Notes on a Minibinder for a PDZ Domain-Containing Protein from Ostreococcus

The surface that the binder covers on this target has two characters. One part is greasy, built from a strand and a nearby helix; the other is studded with acidic side chains. PDZ domains commonly bind the tail ends of other proteins in a groove between a strand and a helix. The target here is a PDZ domain-containing protein from Ostreococcus, and the binder is a minibinder of 63 residues. All structures and all binding outcomes in these notes are computed; none is measured.

Target sequence: MSAAPRRAPDPPALRARARSTRHRDARCRAAVVRRTGEDEPTQTPGVVRRAFAVDLGGPTPAAVALAFPDATDAVCFELTRPLGVVFEQRLSGATTEIFVDEVVENGAAAKAGVERGDVLRLCTAVFEVSAPVDVTTWLNPPAKRKVKAYYECDAKPFDSVMDALASHGVQIDTPNGKEDVKFVGLVLQRARA

Starting design: MIEYEDVEFEARLMPSGRIFVTFPDGREGPAEEYFEEPVRRVVRRAARRARRRGRNSVPIKIL

Computed backbone of the complex, before any changes:
Amino acid sequence: MSAAPRRAPDPPALRARARSTRHRDARCRAAVVRRTGEDEPTQTPGVVRRAFAVDLGGPTPAAVALAFPDATDAVCFELTRPLGVVFEQRLSGATTEIFVDEVVENGAAAKAGVERGDVLRLCTAVFEVSAPVDVTTWLNPPAKRKVKAYYECDAKPFDSVMDALASHGVQIDTPNGKEDVKFVGLVLQRARA
Amino acid sequence: MIEYEDVEFEARLMPSGRIFVTFPDGREGPAEEYFEEPVRRVVRRAARRARRRGRNSVPIKIL
């Protein structure tokens, strides 16, 4: 689980939300997920730590670090639905991993450069949370709201990850009103030659 | 024809080489009755790969 106790149930953990408008970055839209920094060594030979920034709608992107085999690349994507991907689950040592089994030609994933064999390490997701408690919520039952989060996919149940991917395409509540969550953010692990 | 967003079904490779699909609602038939290219090609490749791994039927979910 990531930082902050927005965590929650096995489904994607809650992350802070906030304004995402960046006036000074008007030249391009900030990516939903991007690599930050360089590989950091770990205690395990052949394994490096890689950091990512994930835009969850808060004032600053969420910071996530994942361990990768150093013989692999991390590739980040943001895709609209339908993704055009068939995912499958397989054994990987003592655990499981979810990988790209097929990519539909001319679909979003194909156009972005997703490849068969890529391993899904992290995605964005949308889930419901209860409103903060205060005097008014005691008198009126709290309304549930939808928030954007990230979901670490290692060793997760296949259906849980599929639900996280399918959760996009809805509106979420932000301080600036309702926003559409159009893009699915992905971090994939790609084998080198 | 079926749009492929969030579609789930079982696929199997028939002895004839055709791909037969079965949906959770009970619909079933040859893959060409439900999908157009390029989706049909994806379904065919996935079913053939499952057969090479010793399975005659494979669940497929396209996102």

In the starting model, the binder's last strand supplies the greasy contacts. L63, the final residue, pairs through its backbone with the target's L83, G84 and V85, and its side chain rests on the target's L83, F87 and L165. Binder residues I60 and I62 lie against the target's V86, and K61 against its M162. The binder's helix faces the acidic side: R41 forms a salt bridge with the target's E105, R45 with E102, and R49 with both D101 and E102. V42 sits among these arginines, touching E102 and V104, while P38 touches E105. Near the front of the binder, Y4 covers the target's P82 and G84, and E5 and D6 both pair with its R81. Each variant below is built from the best design so far, which at first is the starting design.

1. The first substitution is K61W, on the binder's last strand. K61 lies against the target's M162 and forms no salt bridge. Binding by the K61W variant is predicted to resemble that of the best design so far, which therefore stays in place. W61 still covers M162, and the binder's D6 now touches the target's A166. A likely reason for the even result is that a large aromatic ring can cover M162 about as well as the lysine chain does.

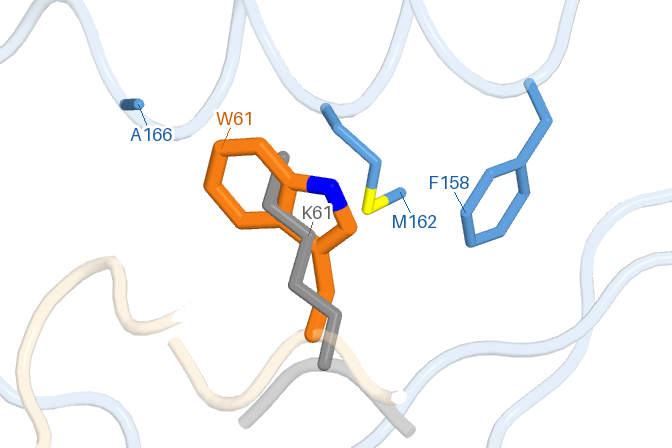
Close-up of K61W, with the old side chain in gray, the new one in orange and the target's F158, M162 and A166 in blue. Dashes in these pictures mark polar contacts in a single prediction; the text counts only contacts that most of the models share.

2. The next substitution, R45L, is on the binder's helix. R45 lies along the target's E102 and forms a salt bridge with it. Predicted affinity for the R45L variant goes down, and the substitution is not kept. The model does not place L45 with confidence, so its contacts cannot be read. Probably a bulky, greasy side chain is a poor match for a spot beside an acid.

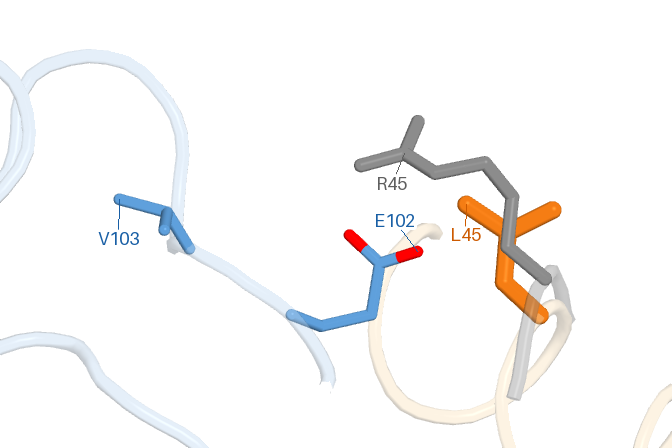
Close-up of R45L beside the target's E102 and V103.

3. One turn earlier on the helix, the substitution is V42R. V42 is a small greasy residue that touches the target's E102 and V104. Entry for V42R: relative to the best design so far, predicted binding deteriorates, and V42 is retained. No reliable placement emerges for R42, so there are no new contacts to interpret. The charge alone might seem welcome near E102, so the likelier problem is the size of arginine.

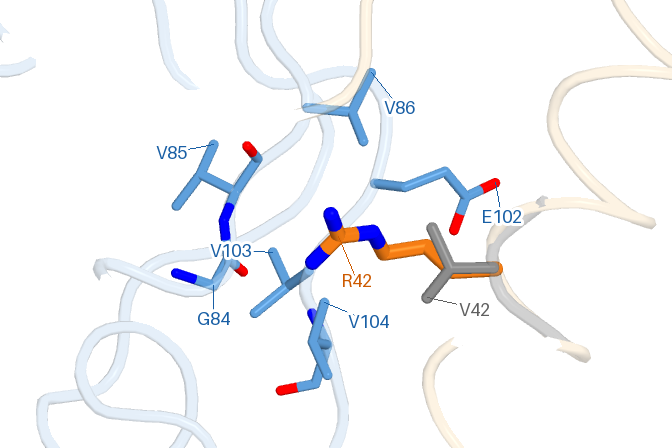
Close-up of V42R, laid onto the earlier design's pose, near the target's G84, V85, V86, E102, V103 and V104.

4. The same position is now given a much milder substitution, V42I, which keeps the greasy character and adds a single carbon. The residue being replaced is again V42, resting on the target's E102 and V104. Binding by the V42I variant is predicted to trail that of the best design so far, so valine stays. Once more the modelled pose is too uncertain to read. The result fits the idea that room is short here, though no contact confirms it.

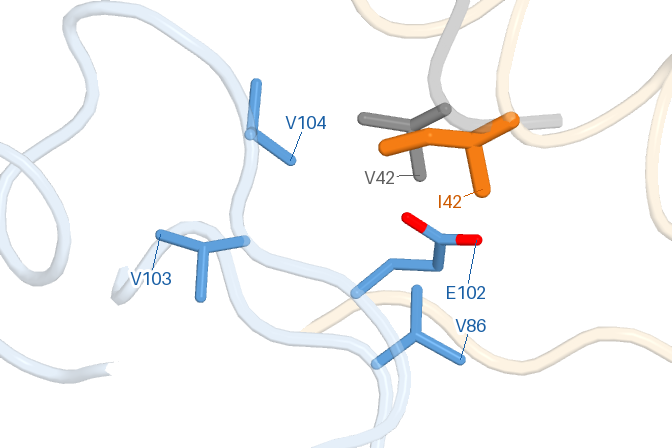
Close-up of V42I near the target's V86, E102, V103 and V104.

5. Back on the last strand, the substitution is K61E, which reverses the charge of the residue lying against the target's M162. Predicted affinity for the K61E variant goes down, and K61 remains. The model is not sure where E61 goes. The target's D163 is next to M162 in sequence, so a negative charge at position 61 probably meets repulsion.

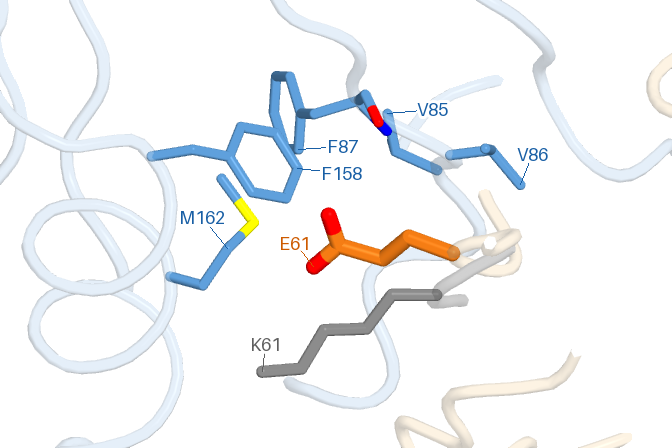
Close-up of K61E, laid onto the earlier design's pose, near the target's V85, V86, F87, F158 and M162.

6. The substitution K61R keeps the positive charge and changes the side chain that carries it. K61 still touches only the target's M162. Entry for K61R: relative to the best design so far, predicted binding improves by a large margin, and R61 is carried forward. R61 covers M162 and also forms a salt bridge with the target's D163, while the binder's L63 now reaches A166. The salt bridge between the binder's D6 and the target's R81 disappears. The new pairing of opposite charges at D163 is the likely source of the gain.

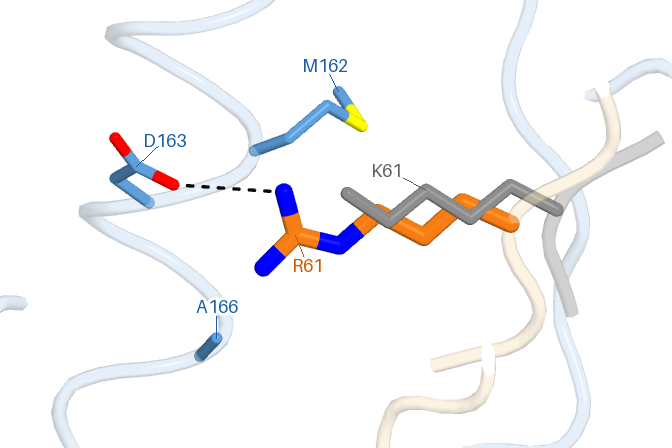
Close-up of K61R with the target's M162, D163 and A166.

7. The helix is revisited with R45W. R45 is still in its salt bridge with the target's E102. Binding by the R45W variant is predicted to trail that of the best design so far by a wide margin, and R45 stays. W45 does lie against E102, but the salt bridge is gone. As with leucine, a large greasy side chain probably suits this acidic neighbor badly.

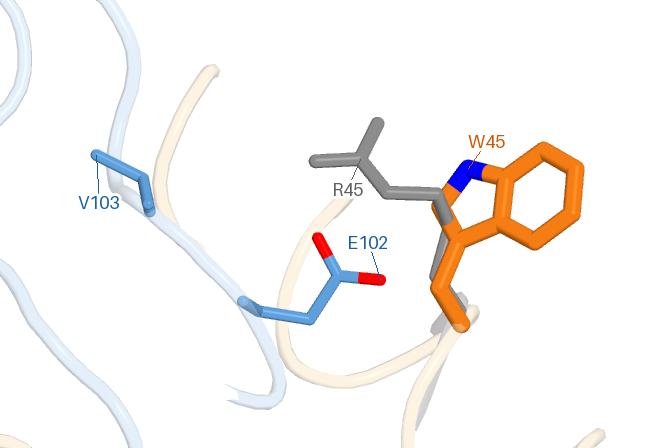
Close-up of R45W beside the target's E102 and V103.

8. The substitution L63M changes the binder's last residue. L63 pairs through its backbone with the target's L83, G84 and V85, and its side chain fills a greasy site formed by L83, F87, L165 and A166. Predicted affinity for the L63M variant stays about the same, and L63 is kept. M63 preserves all of those contacts and adds M162, while the binder's R49 loses a hydrogen bond to the backbone of the target's D101. One greasy side chain has replaced another of similar size, which probably explains the small effect.

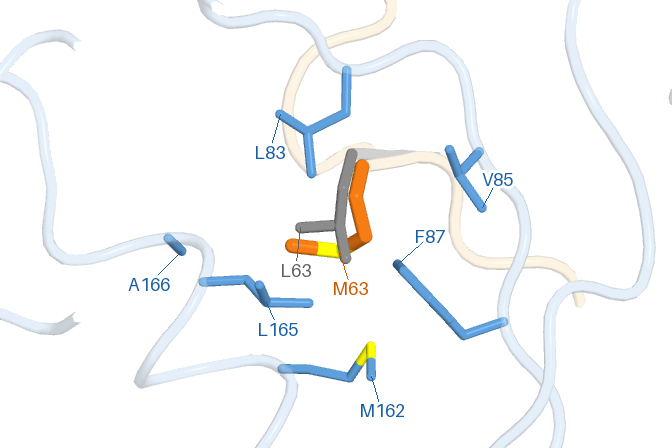
Close-up of L63M with the target's L83, V85, F87, M162, L165 and A166.

9. The substitution I60V trims one carbon from a strand residue that lies against the target's V86. Entry for I60V: relative to the best design so far, predicted binding deteriorates, and I60 is kept. V60 still touches V86, so the list of contacts does not account for the drop. The smaller side chain may simply cover less.

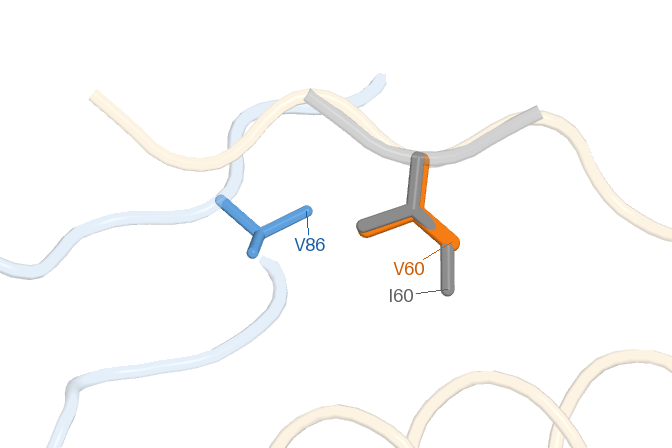
Close-up of I60V beside the target's V86.

10. The substitution D6F is on the binder's first strand. Since K61R was adopted, D6 no longer pairs with the target's R81 and only grazes A166. Binding by the D6F variant is predicted to trail that of the best design so far by a wide margin, so D6 stays. The model cannot settle on a position for F6. With so little contact before and no dependable pose after, the size of this loss goes unexplained.

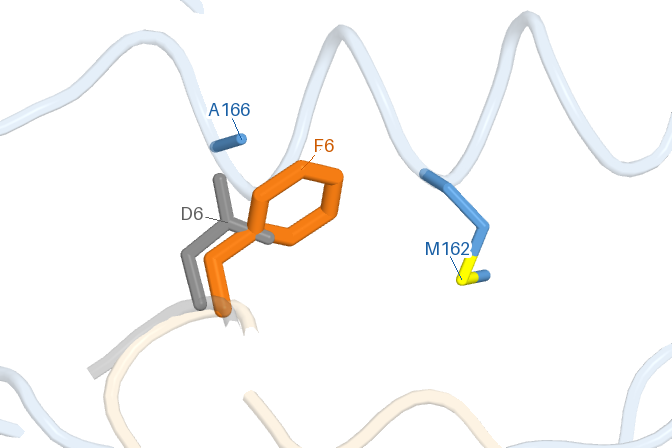
Close-up of D6F near the target's M162 and A166.

11. The substitution E5W is in the loop near the front of the binder. E5 covers the target's R81 and P82 and forms a salt bridge with R81. Predicted affinity for the E5W variant goes down, and E5 is retained. W5 leans on P82 and G84 instead, and the salt bridge is lost. Elsewhere, Y4 lets go of P82, R49 no longer lies along E102, and the binder's E8 comes near the like-charged D159 of the target. The most direct explanation is that R81 has lost its negative partner.

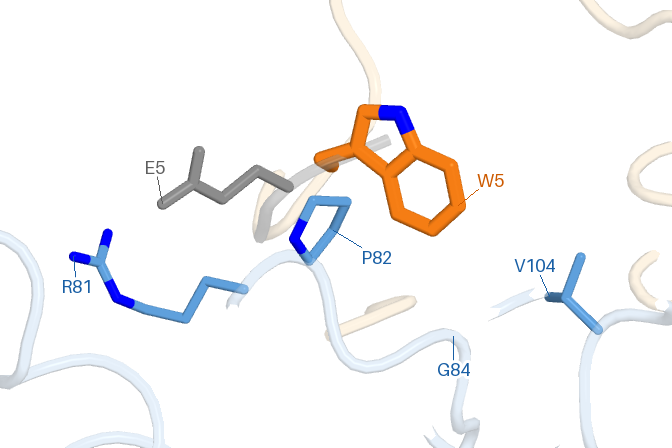
Close-up of E5W with the target's R81, P82, G84 and V104.

12. Two substitutions now come together, E5D and L63F. E5 holds the target's R81 in a salt bridge and covers P82; L63 has its backbone pairing and its greasy site. Entry for E5D with L63F: relative to the best design so far, predicted binding improves, and both substitutions are carried forward. D5 keeps every contact that E5 had. F63 keeps the backbone pairing and the greasy contacts and adds M162. Some contacts are lost: R49 with the backbone of D101, I60 with V86, and R61 with M162. The broad aromatic ring may fill the greasy site better, but neither substitution is tested alone, so the credit cannot be divided.

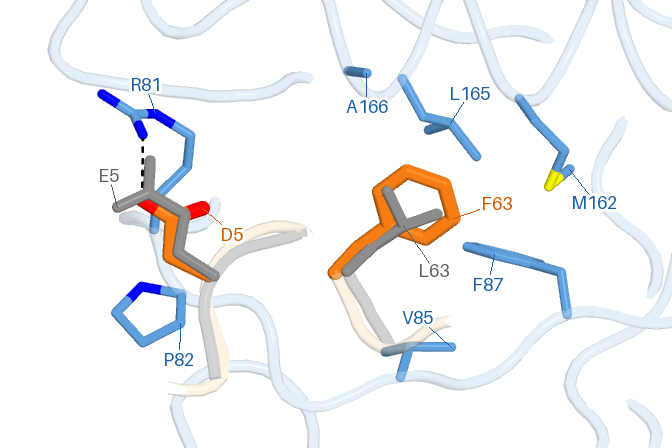
Close-up of L63F and E5D with the target's R81, P82, V85, F87, M162, L165 and A166.

13. The next pair is Y4I and R61M. Y4 covers the target's P82, G84 and V104, while R61 now makes only light contact with V85, V86, M162 and A166. Binding by the variant with Y4I and R61M is predicted to trail that of the best design so far by a wide margin, and neither substitution is kept. I4 retains just a faint touch on P82, and M61 makes the same light contacts as R61. R49 regains its hydrogen bond to the backbone of D101, and I60 its contact with V86. The lost cover from the tyrosine ring is a plausible cause, although R61 has also given up its charge and the two effects are not separated.

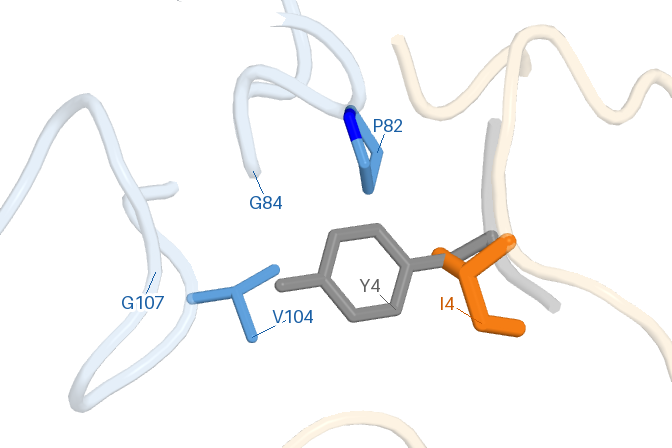
Close-up of Y4I with the target's P82, G84, V104 and G107.

14. Another pair follows, R45M and I62L. R45 has its salt bridge with the target's E102, and I62 lies against V86. Predicted affinity for the variant with R45M and I62L goes down sharply, and both original residues stay. M45 touches E102 without a salt bridge, and L62 still meets V86. R41 loses its salt bridge with E105, Y4 its contact with V104, and F63 its contact with F87, although R49, I60 and R61 each regain a contact. A greasy residue at 45 again looks unsuitable, but I62L may share the blame.

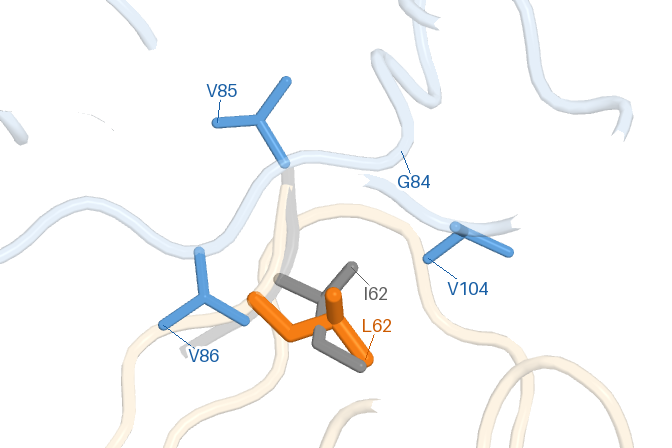
Close-up of I62L with the target's G84, V85, V86 and V104.

15. The substitution A46I enlarges a helix residue that only brushes the target's E102. Entry for A46I: relative to the best design so far, predicted binding improves, and I46 is carried forward. I46 now rests on both V86 and E102. R49 gives up its salt bridge with E102, and also its closeness to the like-charged R116 of the target. The gain probably comes from the larger greasy side chain reaching V86.

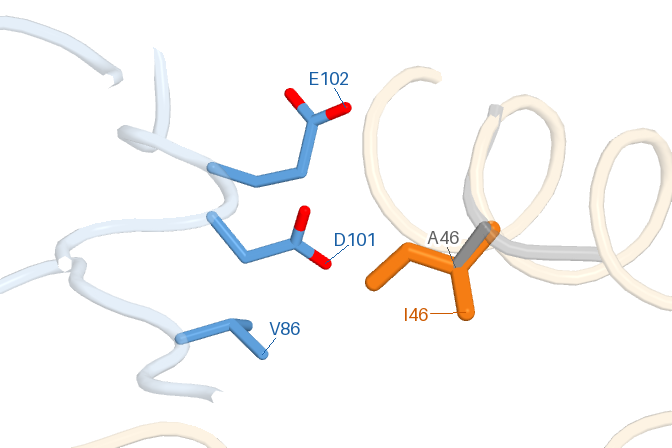
Close-up of A46I with the target's V86, D101 and E102.

16. The last strand receives two substitutions, R61K and F63E. R61 lies lightly near the target's V85, V86, M162, D163 and A166, and F63 occupies the greasy site while its backbone pairs with L83, G84 and V85. Binding by the variant with R61K and F63E is predicted to trail that of the best design so far by a wide margin, and neither substitution is kept. K61 rests on M162. E63 loses its side-chain contacts with L165 and A166 and its backbone bond to G84. A charged side chain in a greasy site is the likelier culprit, though R61K may contribute.

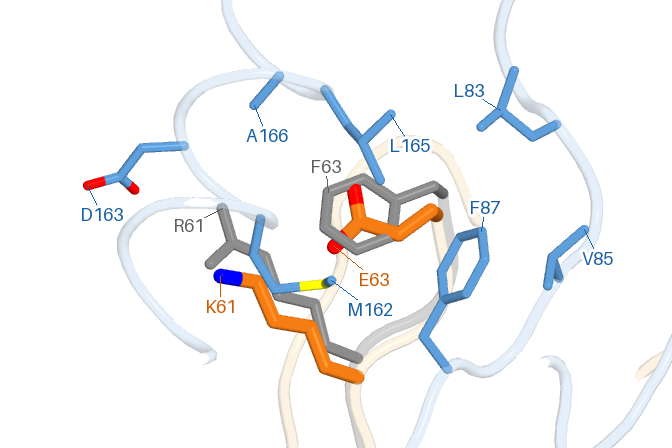
Close-up of F63E and R61K with the target's L83, V85, F87, M162, D163, L165 and A166.

17. Here V42S and R45A are made together on the helix. V42 touches the target's E102 and V104, and R45 has its salt bridge with E102. Predicted affinity for the variant with V42S and R45A stays about the same, so the best design so far is unchanged. S42 forms hydrogen bonds with E102 and with the backbone of V103, while A45 barely reaches E102. R49 renews its salt bridge with E102 and its hydrogen bond to the backbone of D101. These new polar contacts may make up for the salt bridge lost at 45.

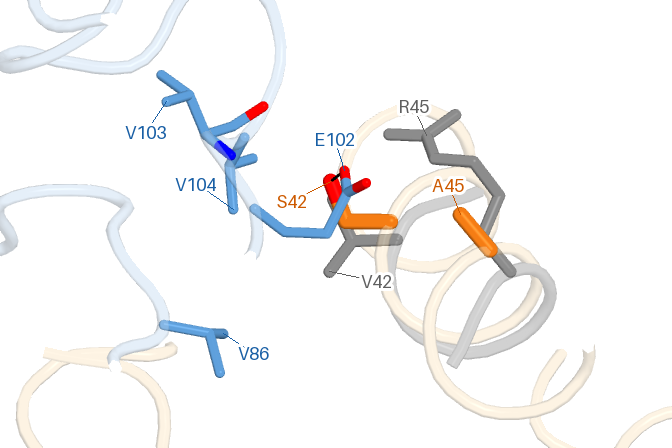
Close-up of V42S and R45A with the target's V86, E102, V103 and V104.

The best design overall carries E5D, A46I, K61R and L63F, and its predicted binding is far better than that of the starting design.

Final design: MIEYDDVEFEARLMPSGRIFVTFPDGREGPAEEYFEEPVRRVVRRIARRARRRGRNSVPIRIF

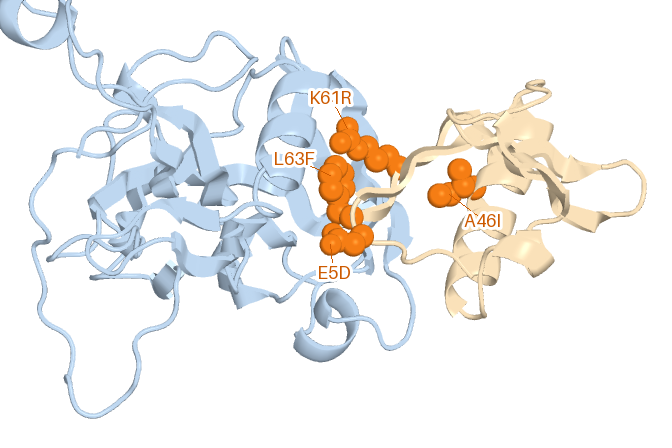
The whole final complex, with the target in pale blue, the binder in pale orange and the side chains that differ from the start as orange spheres.

What does this target want from a binder? The predictions favor a greasy residue at the binder's last position, 63, where the backbone pairs with L83, G84 and V85 and the side chain meets L83, F87, M162, L165 and A166. Leucine and methionine come out about even there, phenylalanine appears in a better design alongside E5D, and glutamate appears in a much worse one alongside R61K. At 61 they favor arginine, close to M162 and D163, and they disfavor glutamate.

Near the front, the predictions favor a short acidic residue at 5 to pair with R81, and an aromatic one at 4 to cover P82, G84 and V104, though the evidence at 4 comes from a paired variant. Replacing D6 with phenylalanine is best avoided, even though the contacts do not say why.

On the helix, basic residues suit the acids D101, E102 and E105. R41 and R49 fill this role in the final model, but neither is varied, so their importance is inferred. At 45, arginine is favored over leucine and tryptophan, and methionine does badly in a pair. Alanine is tolerated when serine sits at 42, so the salt bridge there is helpful rather than strictly essential. Position 42 should stay small, since both isoleucine and arginine do worse than valine. Position 46 gains from isoleucine, which reaches V86, and I60 is better left untrimmed. The broad lesson is to match each side chain to its neighbor: greasy bulk for the strand and helix site, positive charge for the acids, negative charge for R81, and restraint in size where the helix sits close.